# Fitting a helical minibinder to a ricin B lectin domain

A surface that mixes aspartates and asparagines with exposed tyrosines poses an awkward chemical problem. Its polar groups are already well served by water, so a binder must replace the hydrogen bonds it displaces while finding nonpolar surface to cover. The target here, a ricin B lectin domain-containing protein from Pilimelia, offered such a site. All structures and outcomes below are computed predictions, and none was measured in an assay.

Target sequence: MKRMFLAGAATAMAATLLTAAPAQAVGDTGSVRSVATDRCLDSNNDGVAYTHDCNGGGFQQWRRGSGPQGATFVNIATNRCLDSDHQGNLYTLGCSGNRYQQWHVIRTGVGLKVQNVATGRCLDSNYENSAYTLDCNGGNHQNWIF

Starting binder sequence: MTRDEQVAAEAYALLAEALRLIAAGKLENRLLSRYLARLLSYADQIEDSDEKHELVGNMKPLIQHKQPFVAERARRLKSGGKVDDDDR

Predicted starting complex, target first:
């Protein structure tokens, strides 16, 4: 007579799936510093964006995340998203997930280029504390450290 | 008229007022900051992304008018002078 195999129905407890990796809060938050000027991207309660001497404050701290088409940058002090338009204005607005608040981050030999998904323009700043977007040109004013 | 169009119309009326004050030399930094905050709040209310960014694009003269005040604040900080916390 055939031997019976006692297969215990071990319900394979599906391996405890790791939760989707949470955004690394510490590694995803920091300054955005210009290679050319050594100043930090800053934004105020009115939504104005500019650069200032780096001070480690929340107005110069950006939580970096990912949207469907590119990276996002949320100001820690104001909770608003870095945003730019076709006129080259740079500012922060309430986070809405639109393409004007998403950025391609592109390694260069010098730093990181930050190109707006909606407009194709690159994050740029000058020695007069102005920040804006311009046609991408590869200059050190369009290279950032973060 | 859509809700976005109503919001944009109110925002453009406010923008026109601010631009008249610039032309008259009457838009000092504190008042400028109030106009910018209100206009960006209007932009936040516009749901259509392209319409929102059309409004912000038209604000360019006002946004540019702020830049000298940013630069002046930065100079005062470097020289150890007092700055108004509200001018941040």
């Amino acid at each position: 007579m055939k031997r019976m195999f006692l297969a215990g129905a071990a319900t394979a407890m599906a391996a405890t799936l790791l939760t989707a990796a949470p955004a690394q809060a510490v590694g995803d938050t920091g300054s955005v510093r210009s290679v050319a000027t050594d100043r930090c991207l800053d934004s105020n309660n009115d939504g104005v964006a500019y650069t200032h001497d780096c001070n480690g404050g929340g107005f110069q701290q950006w939580r970096r995340g990912s949207g469907p088409q590119g990276a996002t940058f949320v100001n820690i002090a104001t909770n608003r998203c870095l945003d730019s338009d076709h006129q080259g204005n740079l500012y922060t607005l309430g986070c809405s997930g639109n393409r004007y608040q998403q950025w391609h981050v592109i390694r260069t030999g010098v730093g990181l280029k930050v190109q707006n998904v909606a407009t194709g323009r690159c994050l740029d700043s000058n020695y007069e504390n102005s920040a804006y977007t311009l046609d991408c040109n590869g200059g050190n004013h369009q290279n950032w450290i973060f | 008229m859509t809700r976005d169009e109503q919001v944009a119309a109110e925002a453009y009326a406010l923008l026109a007022e601010a631009l008249r004050l610039i032309a008259a030399g009457k838009l000092e930094n504190r008042l400028l900051s109030r106009y910018l905050a209100r206009l960006l709040s209007y932009a936040d209310q516009i749901e259509d992304s392209d319409e929102k960014h059309e409004l912000v694009g038209n604000m360019k003269p006002l946004i540019q008018h702020k830049q000298p005040f940013v630069a002046e604040r930065a100079r005062r900080l470097k020289s150890g002078g007092k700055v108004d916390d509200d001018d941040r």

The 88-residue binder met the target through its second and third helices and its C-terminal tail. Each design made one edit to the baseline, the best design up to that point.

## Helices 2 and 3 along the target's strands

S33K put lysine in helix 2, where the binder's serine only grazed target D46. The modelled interaction got much weaker, and no reliable pose emerged. Lysine beside aspartate looks attractive on paper, and the contacts did not explain the loss.

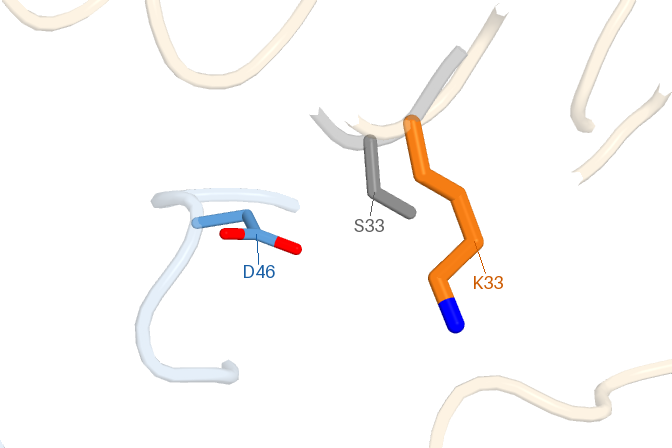
S33K beside target D46, with the old side chain gray, the new one orange and target residues blue. In every panel, a dashed line is a polar contact in that particular model; a bond that most other predictions lack is treated as absent in the text.

V56L lengthened a helix 3 valine that rested on target Y91 and made a backbone hydrogen bond to target N89. Computed binding went up, and this became the baseline. Leucine kept those contacts and reached target L93, which binder D44 now also touched. The extra carbon probably filled out a hydrophobic patch.

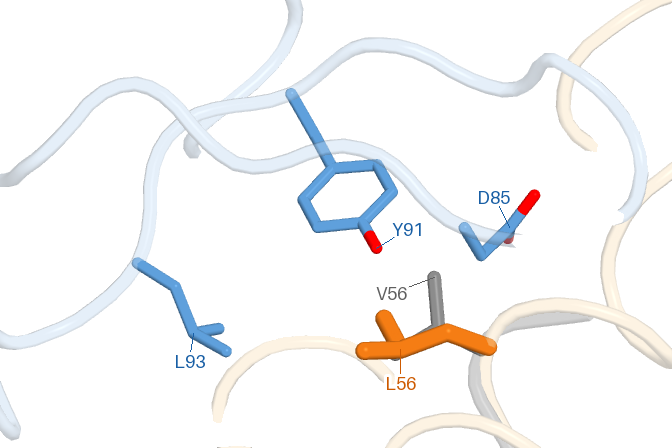
V56L with target D85, Y91 and L93.

L56P replaced that leucine, on target Y91 and L93, with proline. The edit was predicted to impair binding severely, leaving no dependable pose. Proline lacks an amide hydrogen and probably distorted the helix.

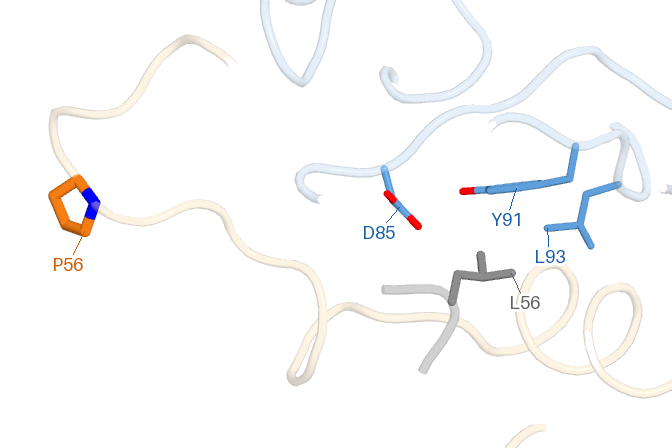
L56P overlaid on the baseline pose, with target D85, Y91 and L93.

S49D added a charge to helix 3, where serine brushed target N98 and Y100. Computed binding fell sharply, although the aspartate lay against target N98 and hydrogen-bonded to it. That bond may not have repaid the cost of stripping water from a carboxylate next to binder D50.

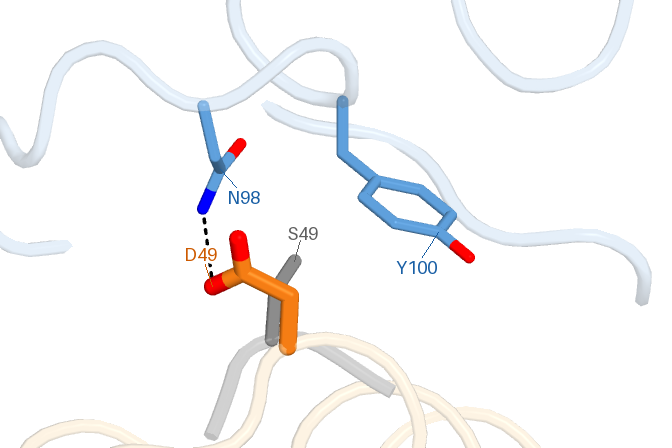
S49D with target N98 and Y100.

A74V enlarged a helix 3 alanine in faint contact with target H52 and N129. This was expected to reduce affinity greatly, and the binder could not be placed with confidence. Valine branches at its β-carbon, close to the backbone, so it may have crowded the site or destabilized the helix.

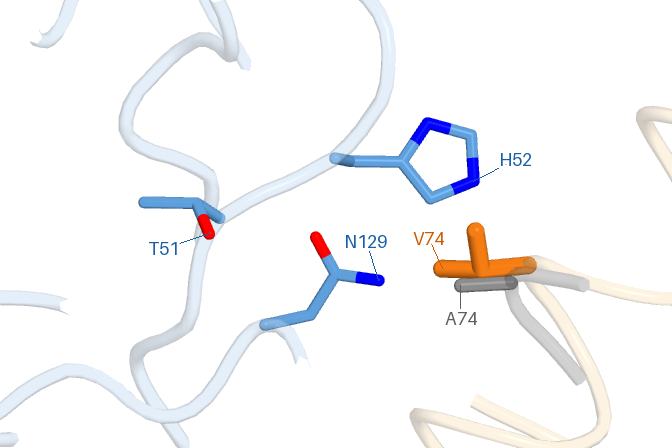
A74V with target T51, H52 and N129.

## Helix 3 against the polar surface

I63M exchanged an isoleucine resting on target N89 for methionine. The modelled interaction weakened. Methionine touched target Y91 as well as N89, so the contacts alone did not account for the decline, though ordering a more flexible side chain may have carried a cost.

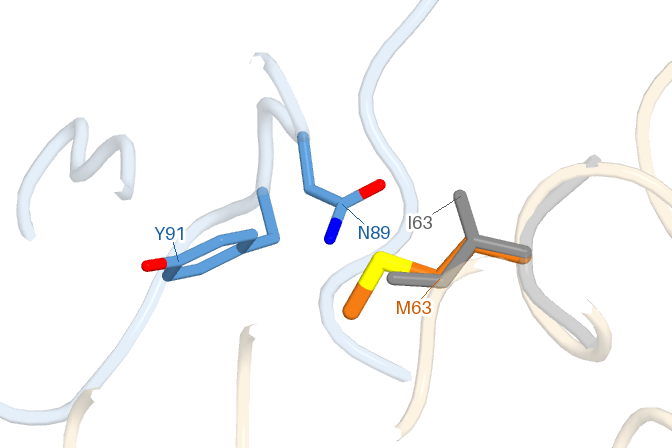
I63M with target N89 and Y91.

G57Q gave a side chain to a glycine whose backbone hydrogen-bonded to target D85. Predicted binding dropped steeply, with no trustworthy pose. Glycine probably let the helix approach more closely than glutamine could.

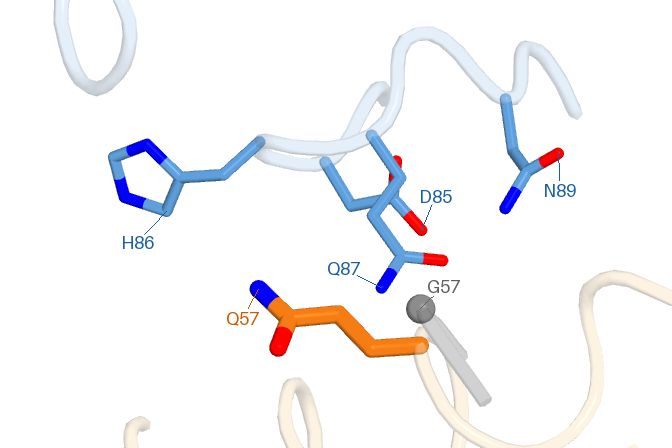
G57Q with target D85, H86, Q87 and N89.

K60E reversed the charge of a lysine that lay on target N89 and hydrogen-bonded to the backbone of target Q87. Computed binding went far down, and the pose became uncertain. Glutamate cannot donate a hydrogen bond to a backbone carbonyl, and nearby target D85 may have repelled it.

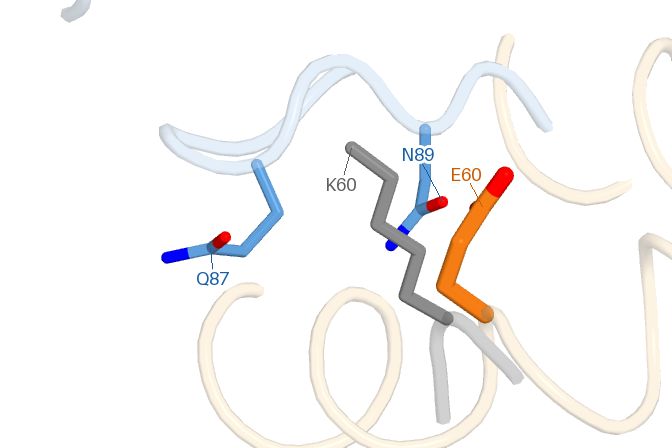
K60E overlaid on the baseline pose, with target Q87 and N89.

Q67N shortened a glutamine that leaned on target S130. The modelled interaction became far weaker and yielded no convincing pose. The amide remained, so the likely problem was shorter reach or asparagine's poorer fit in helices.

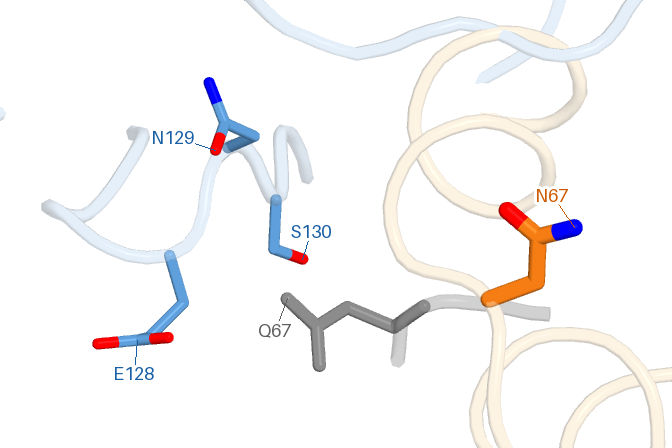
Q67N overlaid on the baseline pose, with target E128, N129 and S130.

H53S removed a ring that hydrogen-bonded to target D83 and nestled against target D83, D85 and Y100. A large loss of affinity was predicted, with no settled pose. Serine was probably unable to reproduce the ring's combination of shape and hydrogen-bond geometry.

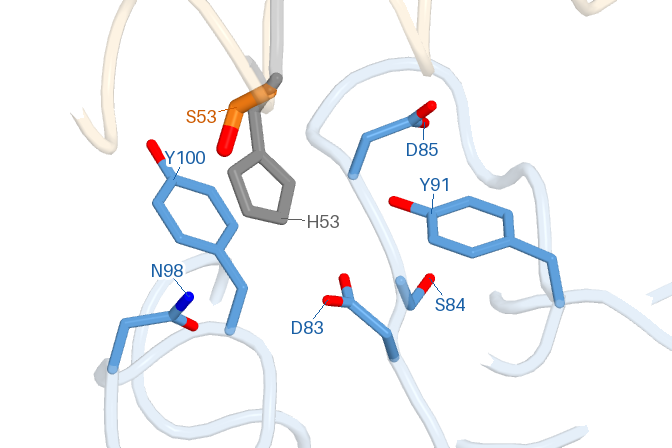
H53S overlaid on the baseline pose, with target D83, D85, Y91 and Y100 among the residues drawn.

## The hydrophobic patch and the tail

L40I moved the branch point of a helix 2 leucine that contacted target G47, Y91 and L93. Computed binding declined steeply. Isoleucine only skimmed target D46, R80, T92 and L93, and binder R88 stopped resting on target N44. Branching near the backbone apparently put the bulk in the wrong place.

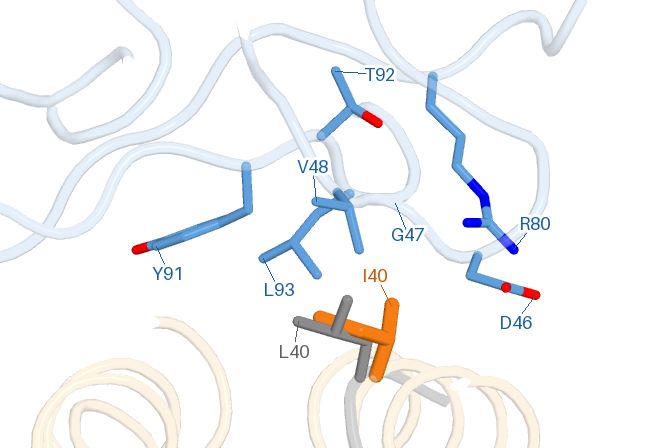
L40I with target D46, G47, R80, Y91, T92 and L93 among the residues drawn.

L40F put an aromatic ring in place of the same leucine on target G47, Y91 and L93. It was expected to enhance affinity and became the baseline. Phenylalanine held those contacts and added target D46, probably covering the patch more fully. Target D46 also gained a hydrogen bond from binder S33 and a salt bridge with binder K66, while binder R88 traded its contact with target N44 for a backbone hydrogen bond to target N45.

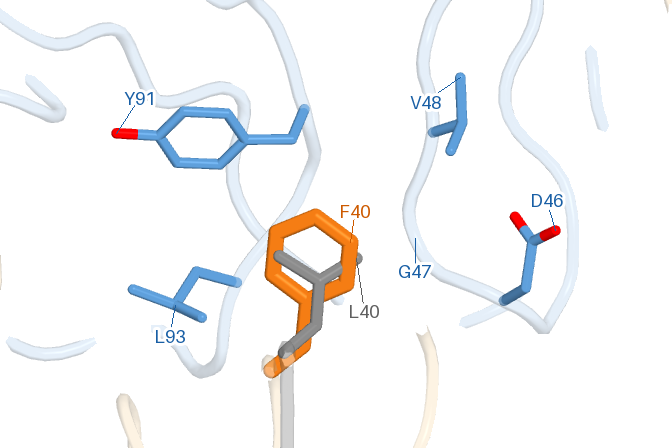
L40F with target D46, G47, V48, Y91 and L93.

R88I replaced the binder's terminal arginine, which formed a salt bridge with target D42, hydrogen-bonded to target N45 and Y50, and lay on target F59. The modelled interaction got stronger, and the edit was carried forward. Isoleucine simply rested on target Y50, and the bonds from binder S33 and K66 to target D46 disappeared. The contacts did not explain the gain, although exposed polar bonds on a mobile tail may have been worth little.

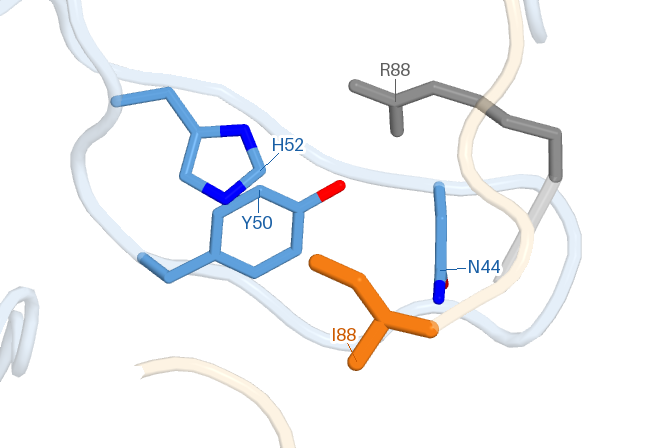
R88I with target N44, Y50 and H52, the old binder laid onto the new pose.

## Charged and polar contacts around the patch

K60R kept the positive charge of the lysine touching target N89 and the Q87 backbone. Computed binding went down. Arginine retained those contacts and added a hydrogen bond to target N89. Binder S33 and K66 regained target D46 and binder L36 met target V48, but binder A37 left D46. The bulkier group may have fitted less well, though the contacts gave no clear cause.

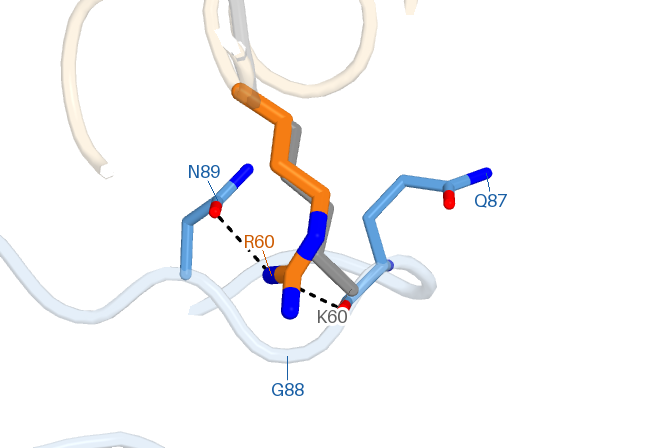
K60R with target Q87, G88 and N89.

H53R put arginine where histidine sat against target D83, D85 and Y100. This was predicted to impair binding greatly. Arginine found no stable contact, and the binder shifted, parting its A37, D50 and L56 from target D46, Y100 and N89, respectively. As with serine, the likely cause was loss of the ring's fit, which a positive charge could not replace.

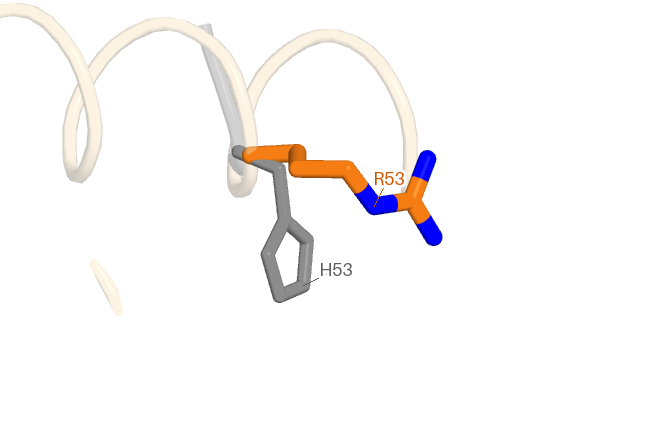
H53R, with the old binder laid onto the new pose and no target residues drawn.

D50A removed a helix 3 carboxylate that hydrogen-bonded to target Y100. The modelled interaction grew weaker. Alanine made no lasting contact, suggesting that the bond to the tyrosine had been useful.

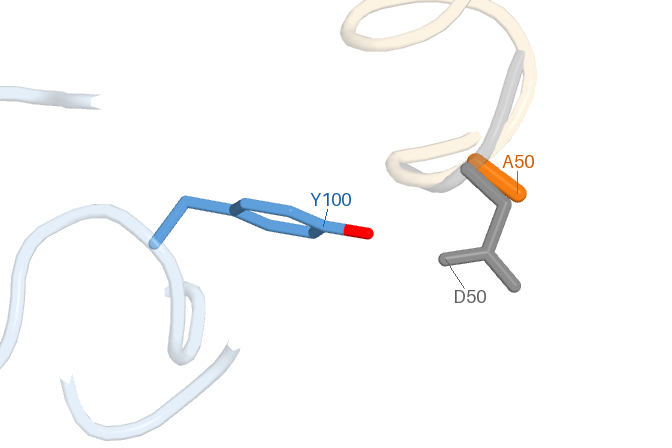
D50A with target Y100.

A37E placed glutamate in helix 2, where alanine sat against target D46. Computed binding fell a long way. The glutamate touched target N45 and D46, and the pose moved, plausibly because of added bulk and repulsion between carboxylates.

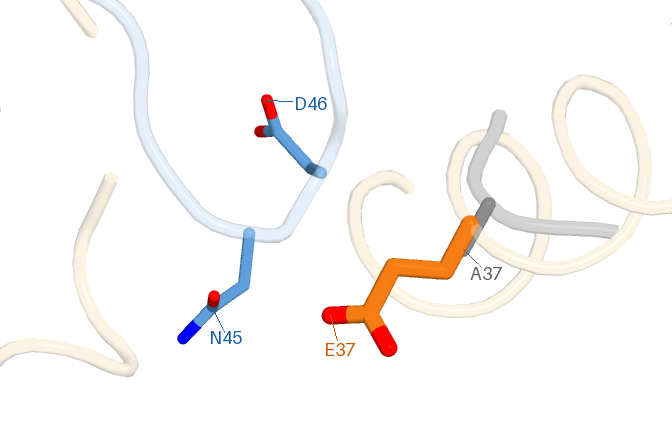
A37E with target N45 and D46.

K60L substituted leucine for the lysine on target N89 and the Q87 backbone. Affinity was expected to drop sharply. Leucine still touched N89 but lost the hydrogen bond. Binder V70 met target N129, while binder K78 lost its salt bridge with target D53. Together, the substitutions at this position suggested a need for both a donor and lysine's slender shape.

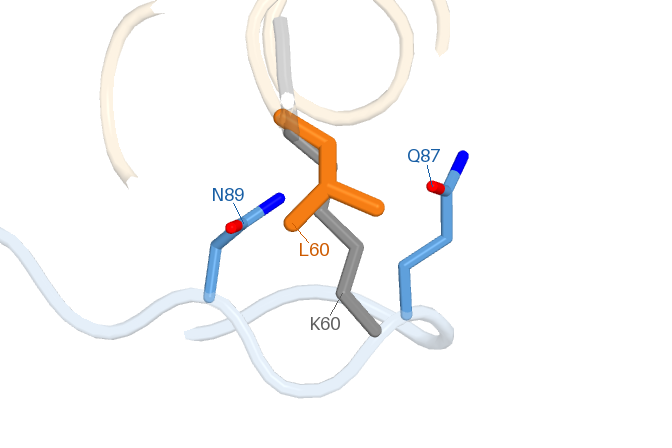
K60L with target Q87 and N89.

K66A trimmed a helix 3 lysine that lay across target V48. The modelled interaction weakened greatly. Alanine held no steady contact, and although binder S33 regained its bond to target D46, binder K78 and I88 lost target D53 and Y50. Lysine's hydrocarbon stem had probably helped seat the helix.

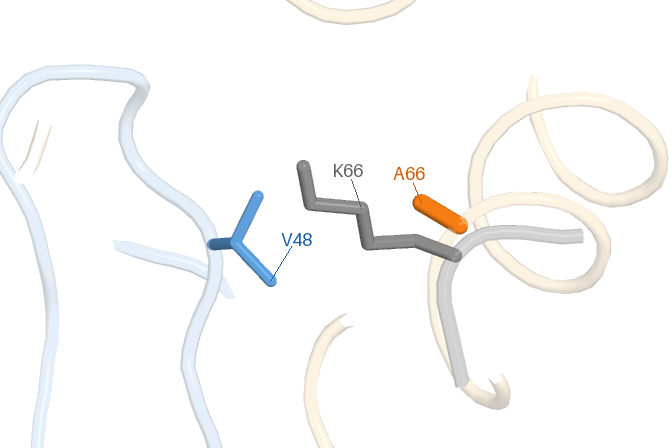
K66A with target V48.

## The interface as a whole

The best design combined V56L, L40F and R88I. Its predicted binding was far stronger than that of the start, and its interface was modelled with confidence.

Final binder sequence: MTRDEQVAAEAYALLAEALRLIAAGKLENRLLSRYLARLFSYADQIEDSDEKHELLGNMKPLIQHKQPFVAERARRLKSGGKVDDDDI

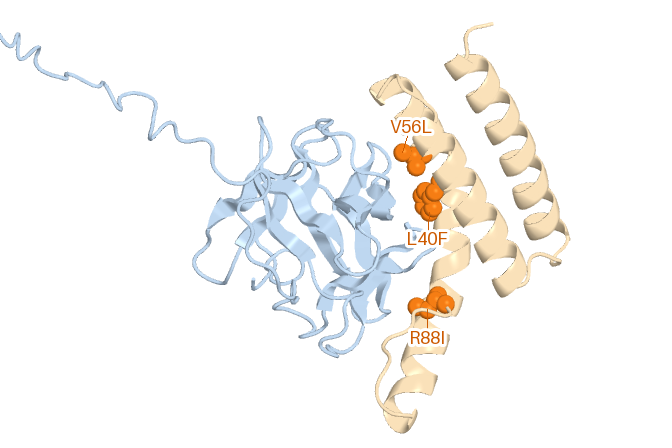
The final complex, with the target pale blue, the binder pale orange and side chains that differ from the start as orange spheres.

The predictions favored fuller hydrophobic cover around target Y91 and L93, with phenylalanine at binder position 40 and leucine at 56. They also preferred isoleucine to arginine at binder 88, against target Y50.

On the polar surface, they favored specific shapes: binder H53 against target D83, D85 and Y100, binder G57 beside target D85, and binder K60 at the target Q87 backbone. Binder D50 supplied an acceptor for target Y100, while binder I63, K66 and Q67 supplied contact with target N89, V48 and S130, respectively.

The predictions disfavored replacing the small binder residues at 33, 37, 49 and 74 with the larger or charged ones tried, and likewise proline at 56 and β-branching at 40. Extra contacts alone did not ensure better computed binding, which instead appeared to depend on each side chain's fit to its site.